Editing a minibinder against quercetin 2,3-dioxygenase

The target is quercetin 2,3-dioxygenase from Gammaproteobacteria.

Target sequence: MAIQPIIKRAQEGKWLNVLGMQLQFLCTSDDTQGRYSSMLNTVPKGCGAPPHQHPWDEAFYVLKGEVEFQVGDEVYLLKPGDYILSPADTTHAFTGLSDEEGLMIAFESPGHSHRFFKEINDTVTQLPNDLVKMPAIGQRHKVTFVSQQDKR

Starting binder: MSRKERLIERLERRLEDIIEKRGLSAKELIEELAKEFSDDDFSSEELYVIIYFIVTRYWIRNRDRFERR

Folding the sequences together gives this model.
């Protein structure tokens, strides 16, 4: 059986709303038997992901705007054309810094996150009030949000 | 709704007070608020996610007023 390419055309994808950002999966675990996934991730100024970790690699490539990353104990400013890999089980966070809305493509291996983001889209809809739900959602999807005591 | 909303309102008011009157970094603000707001009905993780979100949004939107040294 020949493996067929996957083509995602502009304007055809569904966008998930996550913590003030929009995410569109280009390739999910269903496409790759869990080995890989990728997504587009908008990063408005002041929006981002709080410190968290998970047992898969996650990499980011910045297409527009400027995004500040924390990976482990270090902070990095990423601009268009820059790439960062957050290895599995490494605490990471990011925040959009520029007035121009950030845009990144993210890559995950193994690709396990699409149901995590779908649950956030469906249930974390009133910010900041629904943020209390995030740690429990994370635990269902192998994503650990870092408290002060768990910070490395 | 009411209990959760009251906690968040208290956090937001406290942040506005501290951020205007002290020269703390975003990291220091998060740490200060995390120490001050202990867990009543919420876990450490729940509080930390809320605090991080509130501080980073306010800090980024107001960076010119709260420069780091």
């Amino acid at each position: 059986m020949a493996i067929q390419p996957i083509i995602k055309r502009a304007q055809e994808g569904k966008w998930l709303n996550v913590l003030g950002m929009q995410l569109q999966f280009l390739c999910t675990s269903d496409d790759t038997q869990g080995r890989y996934s990728s997504m587009l991730n908008t990063v408005p100024k002041g929006c981002g992901a709080p410190p968290h970790q998970h047992p898969w690699d996650e990499a980011f490539y910045v297409l527009k705007g400027e995004v500040e990353f924390q990976v482990g104990d270090e902070v990095y400013l990423l601009k268009p054309g820059d790439y960062i890999l957050s290895p599995a089980d490494t605490t990471h966070a990011f925040t959009g810094l520029s007035d121009e809305e950030g845009l990144m493509i993210a890559f995950e291996s193994p690709g396990h996150s699409h149901r995590f983001f779908k649950e956030i889209n469906d249930t974390v809809t009133q910010l900041p009030n629904d943020l209390v739900k995030m740690p429990a959602i994370g635990q269902r999807h192998k994503v650990t949000f870092v408290s002060q005591q768990d910070k490395r | 709704m009411s209990r959760k909303e009251r906690l968040i309102e208290r956090l937001e008011r406290r942040l506005e007070d501290i951020i205007e009157k002290r020269g703390l970094s975003a990291k220091e603000l998060i740490e200060e608020l995390a120490k001050e707001f202990s867990d009543d009905d919420f876990s450490s993780e729940e509080l930390y996610v809320i605090i991080y979100f509130i501080v980073t949004r306010y800090w980024i939107r107001n960076r010119d007023r709260f420069e780091r040294r």

All structures and binding outcomes here come from prediction; none has been measured.

1. The binder edits Glu45→Arg, Tyr48→Pro and Ile50→Phe, compared with the running best (initially the starting binder), are predicted to reduce affinity sharply. No reliable pose emerges. In the running best, Glu45 and Tyr48 meet target Ser147, while Ile50 lies against target Leu131 and Val132. Proline lacks a backbone amide hydrogen and may disrupt the binder's third helix, which carries all three positions.

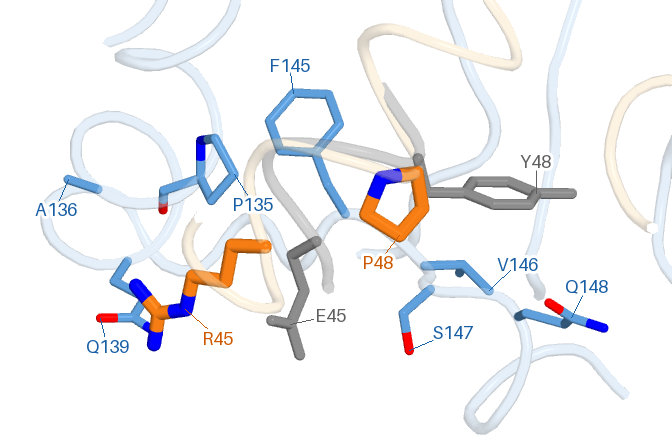
Glu45→Arg and Tyr48→Pro, overlaid on the earlier pose near target Pro135 and Ser147, with old side chains gray, new ones orange and target residues blue. Throughout, dashed lines are the polar contacts of just the one model drawn; the discussion ignores those that don't recur across predictions.

2. With Phe42→Val, Tyr48→Thr and Tyr52→Leu, the binder is predicted to bind far more loosely, with no settled pose. The original rings cover target Val132, Ser147 and Gln148, and Pro50 and Pro51, respectively. Smaller aliphatic or polar side chains probably cannot replace that much flat surface.

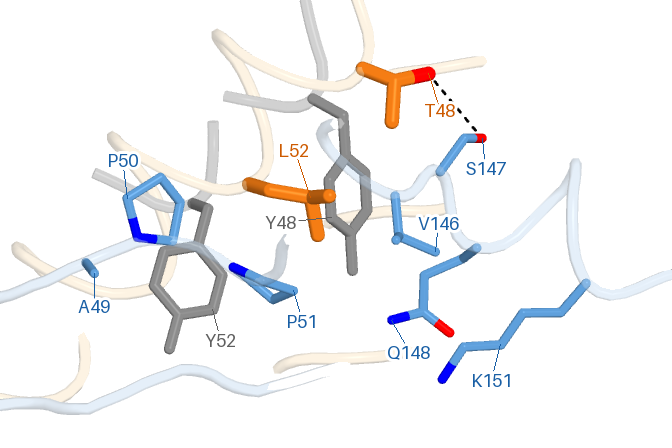
Tyr48→Thr and Tyr52→Leu near target Pro50, Pro51 and Ser147.

3. Once Tyr52→Arg, Trp59→Phe and Arg63→Gly are made, binding is expected to decrease steeply. The complex cannot be placed reliably. Of the original residues, only Tyr52 makes substantial contact, and flexible, charged arginine seems a poor substitute against the target's prolines. Glycine may also weaken the helix.

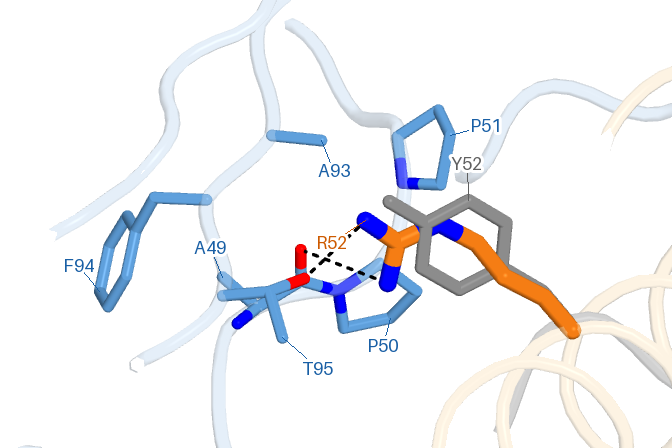
Tyr52→Arg beside target Pro50 and Pro51.

4. If the binder takes on Lys27→Leu, Glu45→Phe and Val49→Ile, its engagement will likely be severely impaired. Glu45→Phe removes a charge close to the like-charged target Asp150, and isoleucine keeps the hydrophobic character that suits target Leu131, Met134 and Phe145. Yet no dependable pose results, and the old contacts do not explain why.

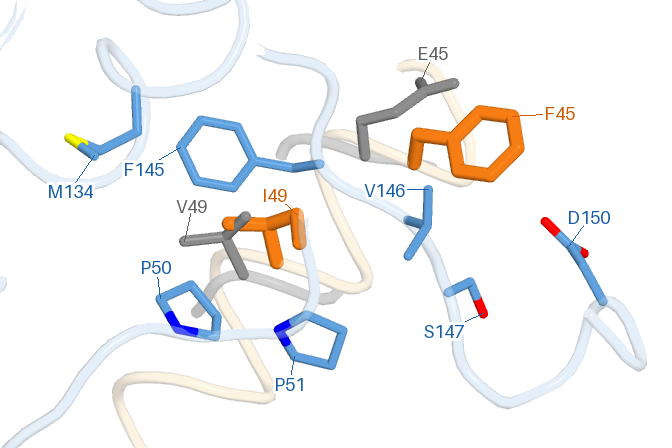
Val49→Ile and Glu45→Phe near target Met134, Phe145 and Asp150.

5. Introducing Lys4→Gln, Glu46→Ser and Tyr52→Leu greatly lowers predicted affinity, leaving the pose uncertain. Neutral glutamine cannot keep the salt bridge from Lys4, in the first helix, to target Asp130. Serine offers less reach toward target Val132 and Pro135, and the ring at 52 is gone. Any of these could matter.

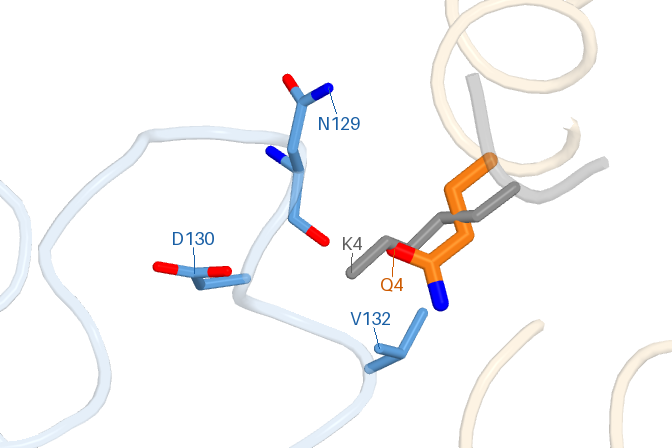
Lys4→Gln near target Asn129 and Asp130.

6. Tyr48→Arg, Tyr52→Val and Phe53→Ala are predicted to reduce affinity drastically. No trustworthy pose remains. Phe53 ordinarily rests against target Leu127, Pro128 and Leu131, a hydrophobic patch that alanine would leave largely uncovered, and both tyrosine rings disappear with it.

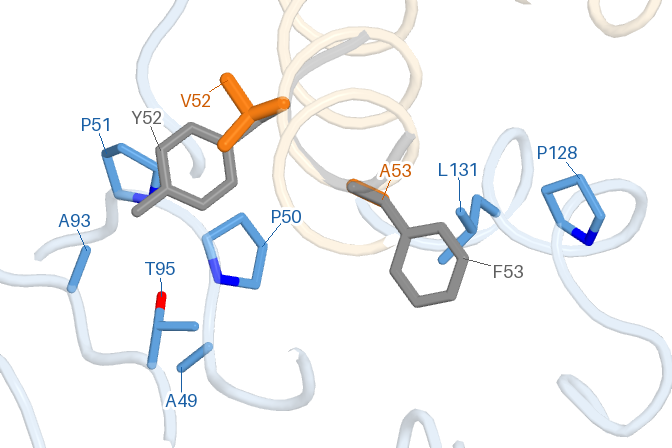
Tyr52→Val and Phe53→Ala, overlaid on the earlier pose near target Pro50, Pro51 and Leu131.

7. With Ile8→Val, Glu46→Gln and Phe66→Ile, the binder is predicted to bind more tightly. Gln46 keeps its contacts with target Val132 and Pro135 and adds a hydrogen bond to the Val132 backbone. Its amide can donate to a carbonyl, as a carboxylate cannot, which plausibly helps, although the edit is not isolated. Val8 still meets target Pro128 and Asn129, Ile66 stays off the interface, and binder Ile54 now reaches Pro128. All three edits carry forward into the new running best.

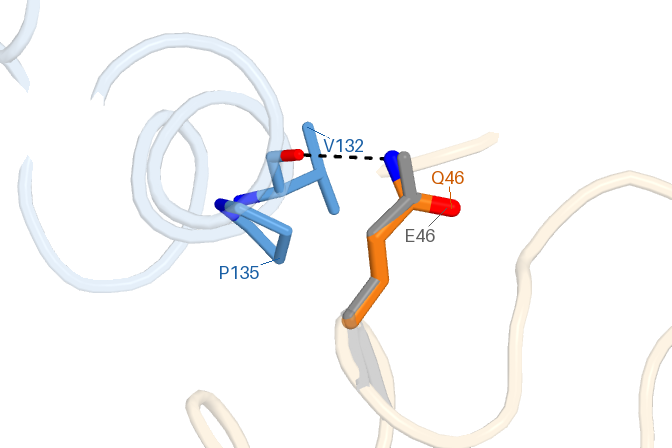
Glu46→Gln beside target Val132 and Pro135.

8. Once Lys35→Phe, Ile50→Val and Ile54→Arg are made, binding is expected to decrease. The shorter Val50 keeps target Leu131 but loses Val132, and Arg54 gives up target Pro128. Position 35 makes no lasting contact either way, so reduced hydrophobic coverage is a reasonable explanation.

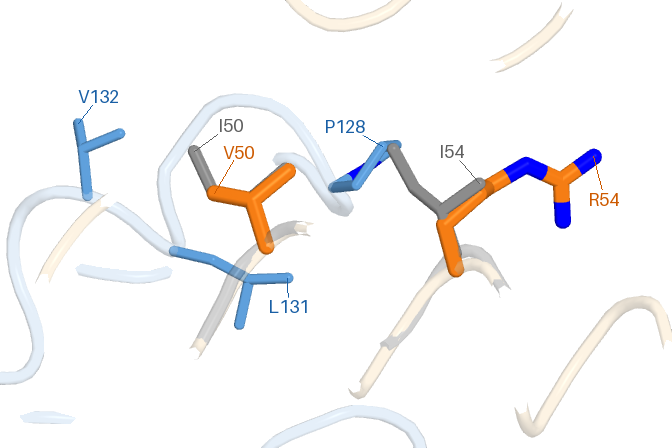
Ile50→Val and Ile54→Arg near target Pro128, Leu131 and Val132.

9. If the binder takes on Ile50→Lys, Arg57→Leu and Arg61→Val, its engagement will likely be badly impaired, with no reliable pose. The arginines offer little direct contact to lose. Lysine, however, would bring a charge against hydrophobic target Leu131 and Val132, making it the likeliest culprit.

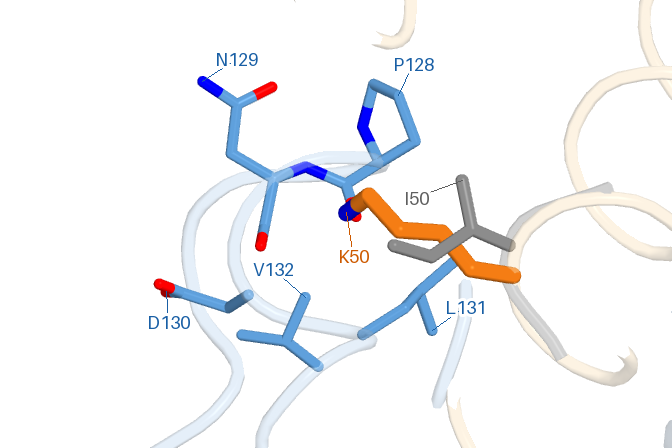
Ile50→Lys, overlaid on the earlier pose near target Leu131 and Val132.

10. Introducing Gln46→Tyr, Tyr52→Leu and Ile60→Trp sharply lowers predicted affinity. The pose is unresolved. The design removes the hydrogen-bonding amide at 46 and the ring at 52, and tryptophan may be too bulky where Ile60 meets target Lys45, Gly46 and Leu97.

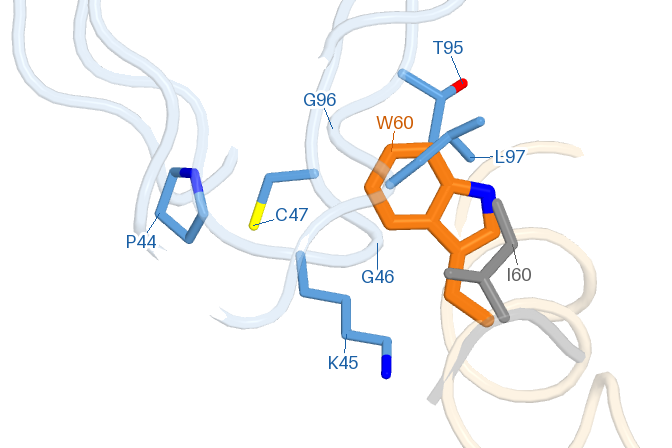
Ile60→Trp, overlaid on the earlier pose near target Lys45, Gly46 and Leu97.

11. Tyr48→Phe, Phe53→Tyr and Ile60→Val are predicted to roughly preserve affinity. Phe48 keeps target Pro51 and Ser147, trading Gln148 for Val146. Tyr53 covers the same patch as before, while Val60 loses target Leu97. The rings at 48 and 53 seem to matter more than their hydroxyls. The running best stays.

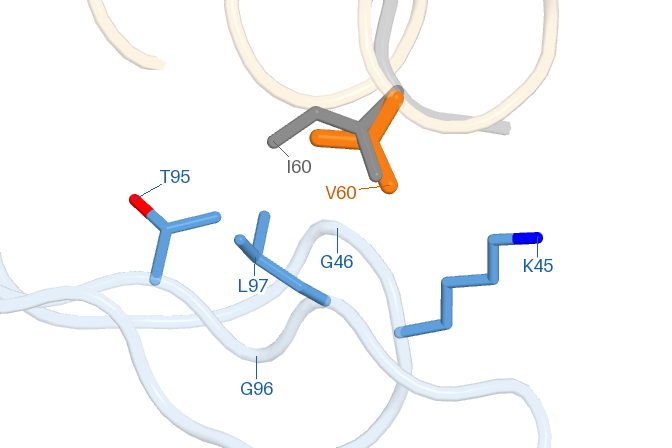
Ile60→Val near target Lys45, Gly46 and Leu97.

12. With Glu5→Ile, Gln46→Leu and Tyr52→Phe, the binder is predicted to bind much more loosely. Ile5 settles against target Asn129, and Phe52 adds target Ala49 to the two prolines. But Leu46 cannot hydrogen bond to the target Val132 backbone, and binder Lys4 loses its salt bridge to target Asp130. Added nonpolar contact apparently fails to repay these polar losses; the missing hydroxyl at 52 may also count.

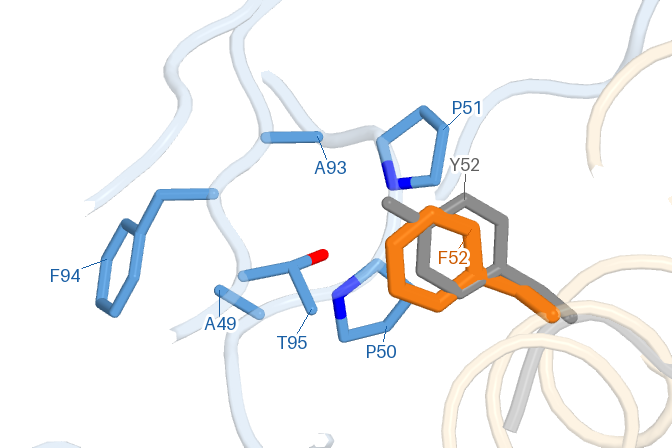
Tyr52→Phe beside target Ala49, Pro50 and Pro51.

13. Once Phe42→His, Gln46→Val and Tyr48→Met are made, binding is expected to decrease. His42, in a binder loop, only grazes target Val132. Val46 forfeits the hydrogen bond, and Met48 keeps target Ser147 but loses Pro51 and Gln148. Binder Lys4, Val8 and Ile54 also shed contacts, suggesting a generally looser fit.

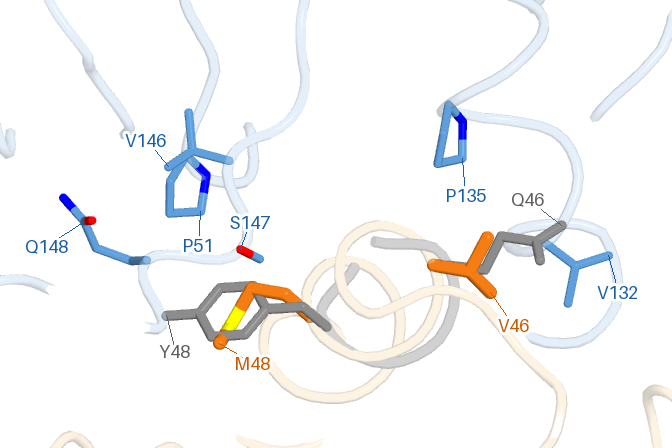
Tyr48→Met and Gln46→Val near target Pro51, Val132 and Ser147.

14. If the binder takes on Val49→Leu, Phe53→Tyr and Arg61→Glu, its engagement will likely be about preserved. Leu49 keeps target Phe145 and exchanges Leu131 and Met134 for Pro50 and Pro135, one set of nonpolar partners for another. Tyr53 retains its contacts, and position 61 stays clear of the target. None of the edits is kept.

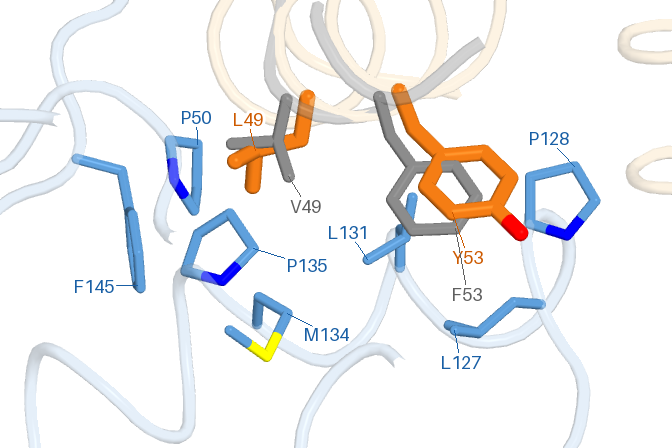
Val49→Leu and Phe53→Tyr near target Pro50, Leu131 and Phe145.

15. Introducing Val8→Asn, Phe42→Leu and Val49→Ala lowers predicted affinity steeply, and no stable pose is found. Each edit withdraws hydrophobic surface, facing target Pro128, Val132 and Phe145 respectively. The combined loss is probably more than the interface tolerates.

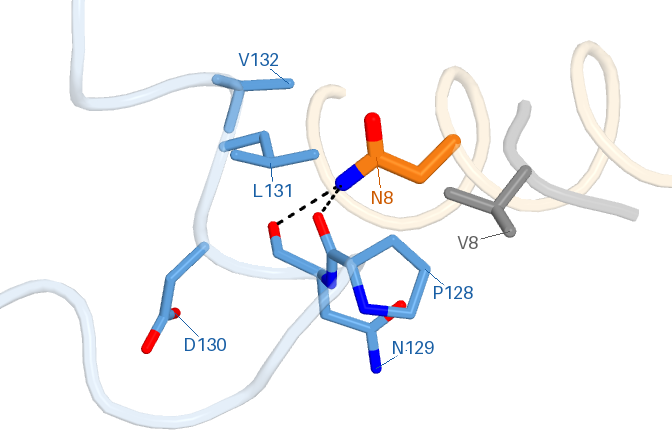
Val8→Asn beside target Pro128 and Asn129.

16. Tyr52→His, Phe53→Trp and Ile54→Tyr are predicted to reduce affinity greatly. All three keep their target partners, so local contacts explain little. Elsewhere, binder Lys4 loses its salt bridge to target Asp130, and binder Val8 leaves target Asn129. The larger rings at 53 and 54 may displace the first helix.

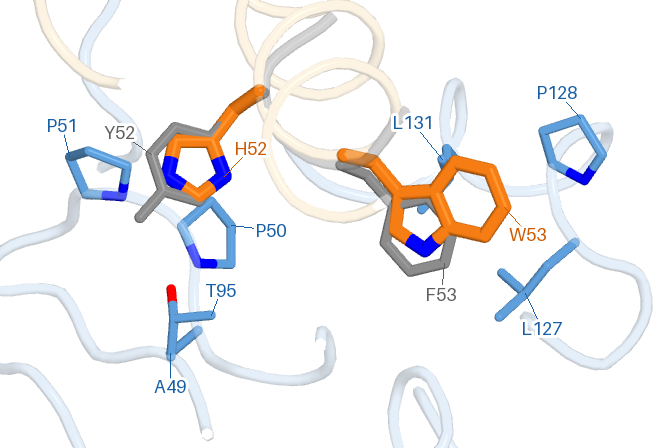
Phe53→Trp and Tyr52→His near target Pro50, Pro51 and Leu131.

17. With Lys35→Ala, Val49→Phe and Arg61→His, the binder is predicted to bind far more loosely. Phe49 adds target Pro50 to valine's former partners, and His61 hydrogen bonds to the backbone of target Lys45, while binder Tyr48 loses target Pro51. Crowding at 49 is possible, but the contacts do not account for so large a drop.

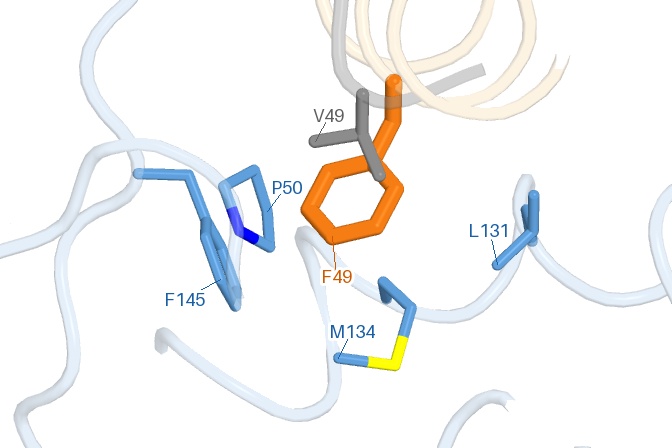
Val49→Phe among target Pro50, Leu131, Met134 and Phe145.

18. Once Ala26→Pro, Tyr48→Phe and Val49→Leu are made, binding is expected to increase. Phe48 rests against target Pro51 and Ser147, and Leu49 against target Pro50, Pro135 and Phe145, although binder Ile50 loses target Leu131 and Val132. Pro26, in the second helix, makes no steady contact. Phe48 and Leu49 each appeared earlier in designs that only held level, so the gain could reflect their pairing, an effect of proline on the fold, or the absence of their earlier companion edits. This design becomes the running best.

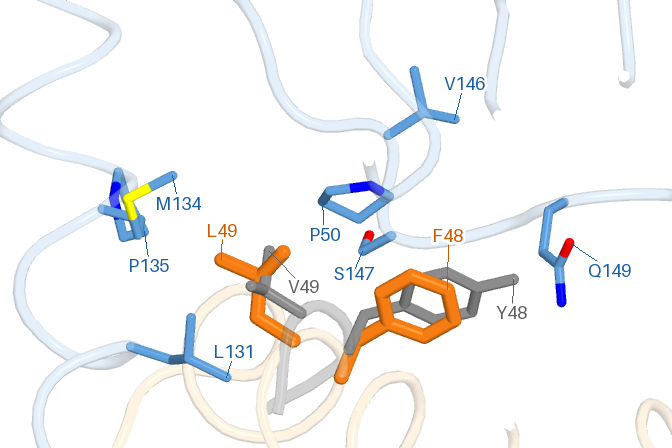
Val49→Leu and Tyr48→Phe near target Pro50, Pro135 and Ser147.

19. If the binder takes on Leu11→Met, Arg65→Asp and Glu67→Arg, its engagement will likely be essentially preserved. None of these positions holds a contact with the target before or after, which may explain why even charge reversals are tolerated. Binder Ile50 picks up target Pro128, but the running best stands.

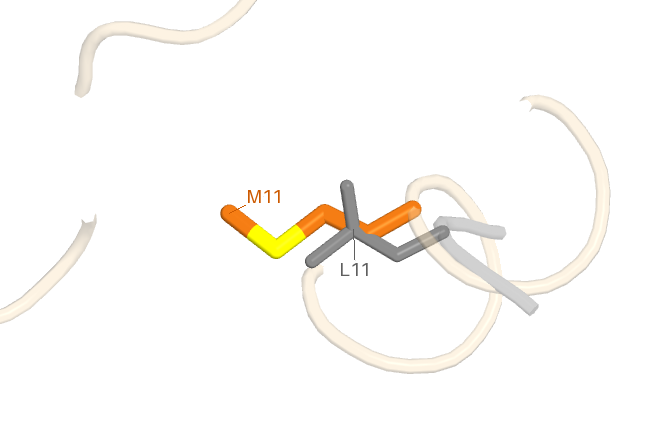
Leu11→Met, with no target residue close enough to draw.

The best overall is design 18, carrying Ile8→Val, Ala26→Pro, Glu46→Gln, Tyr48→Phe, Val49→Leu and Phe66→Ile. It is predicted to bind far better than the starting binder, with a confidently modelled interface.

Final binder: MSRKERLVERLERRLEDIIEKRGLSPKELIEELAKEFSDDDFSSEQLFLIIYFIVTRYWIRNRDRIERR

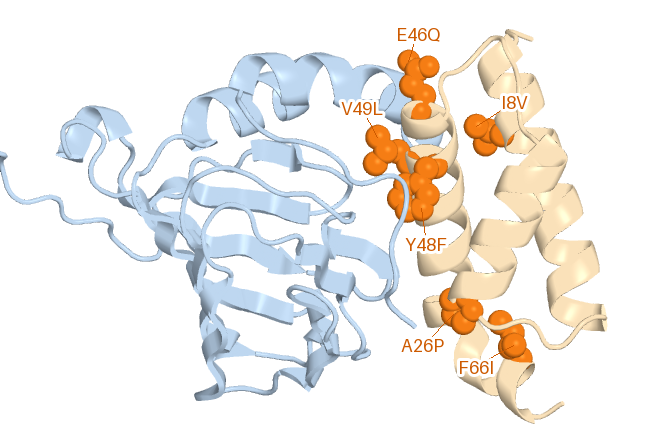
The final complex, with the target pale blue, the binder pale orange and side chains that differ from the start as orange spheres.

The predictions favor a mostly hydrophobic face on the binder's third helix: phenylalanine or tyrosine at 48 against target Pro51 and Ser147, leucine or valine at 49 near target Phe145, tyrosine at 52 against target Pro50 and Pro51, and phenylalanine or tyrosine at 53 over target Leu127, Pro128 and Leu131. Binder Val8 and Ile54 cover target Pro128, Phe42 covers target Val132, and a modest aliphatic residue at 60 meets target Lys45 and Gly46. The favored polar anchors are binder Gln46, bonded to the target Val132 backbone, and binder Lys4, paired with target Asp130.

The predictions disfavor losing those anchors, replacing Phe42 or Tyr52, removing the rings at 48 or 53, putting charge at 50 or 54, and placing oversized rings at 49, 53 or 60. Because the edits always come in groups, these preferences are inferred from combinations, and no single edit is proven responsible.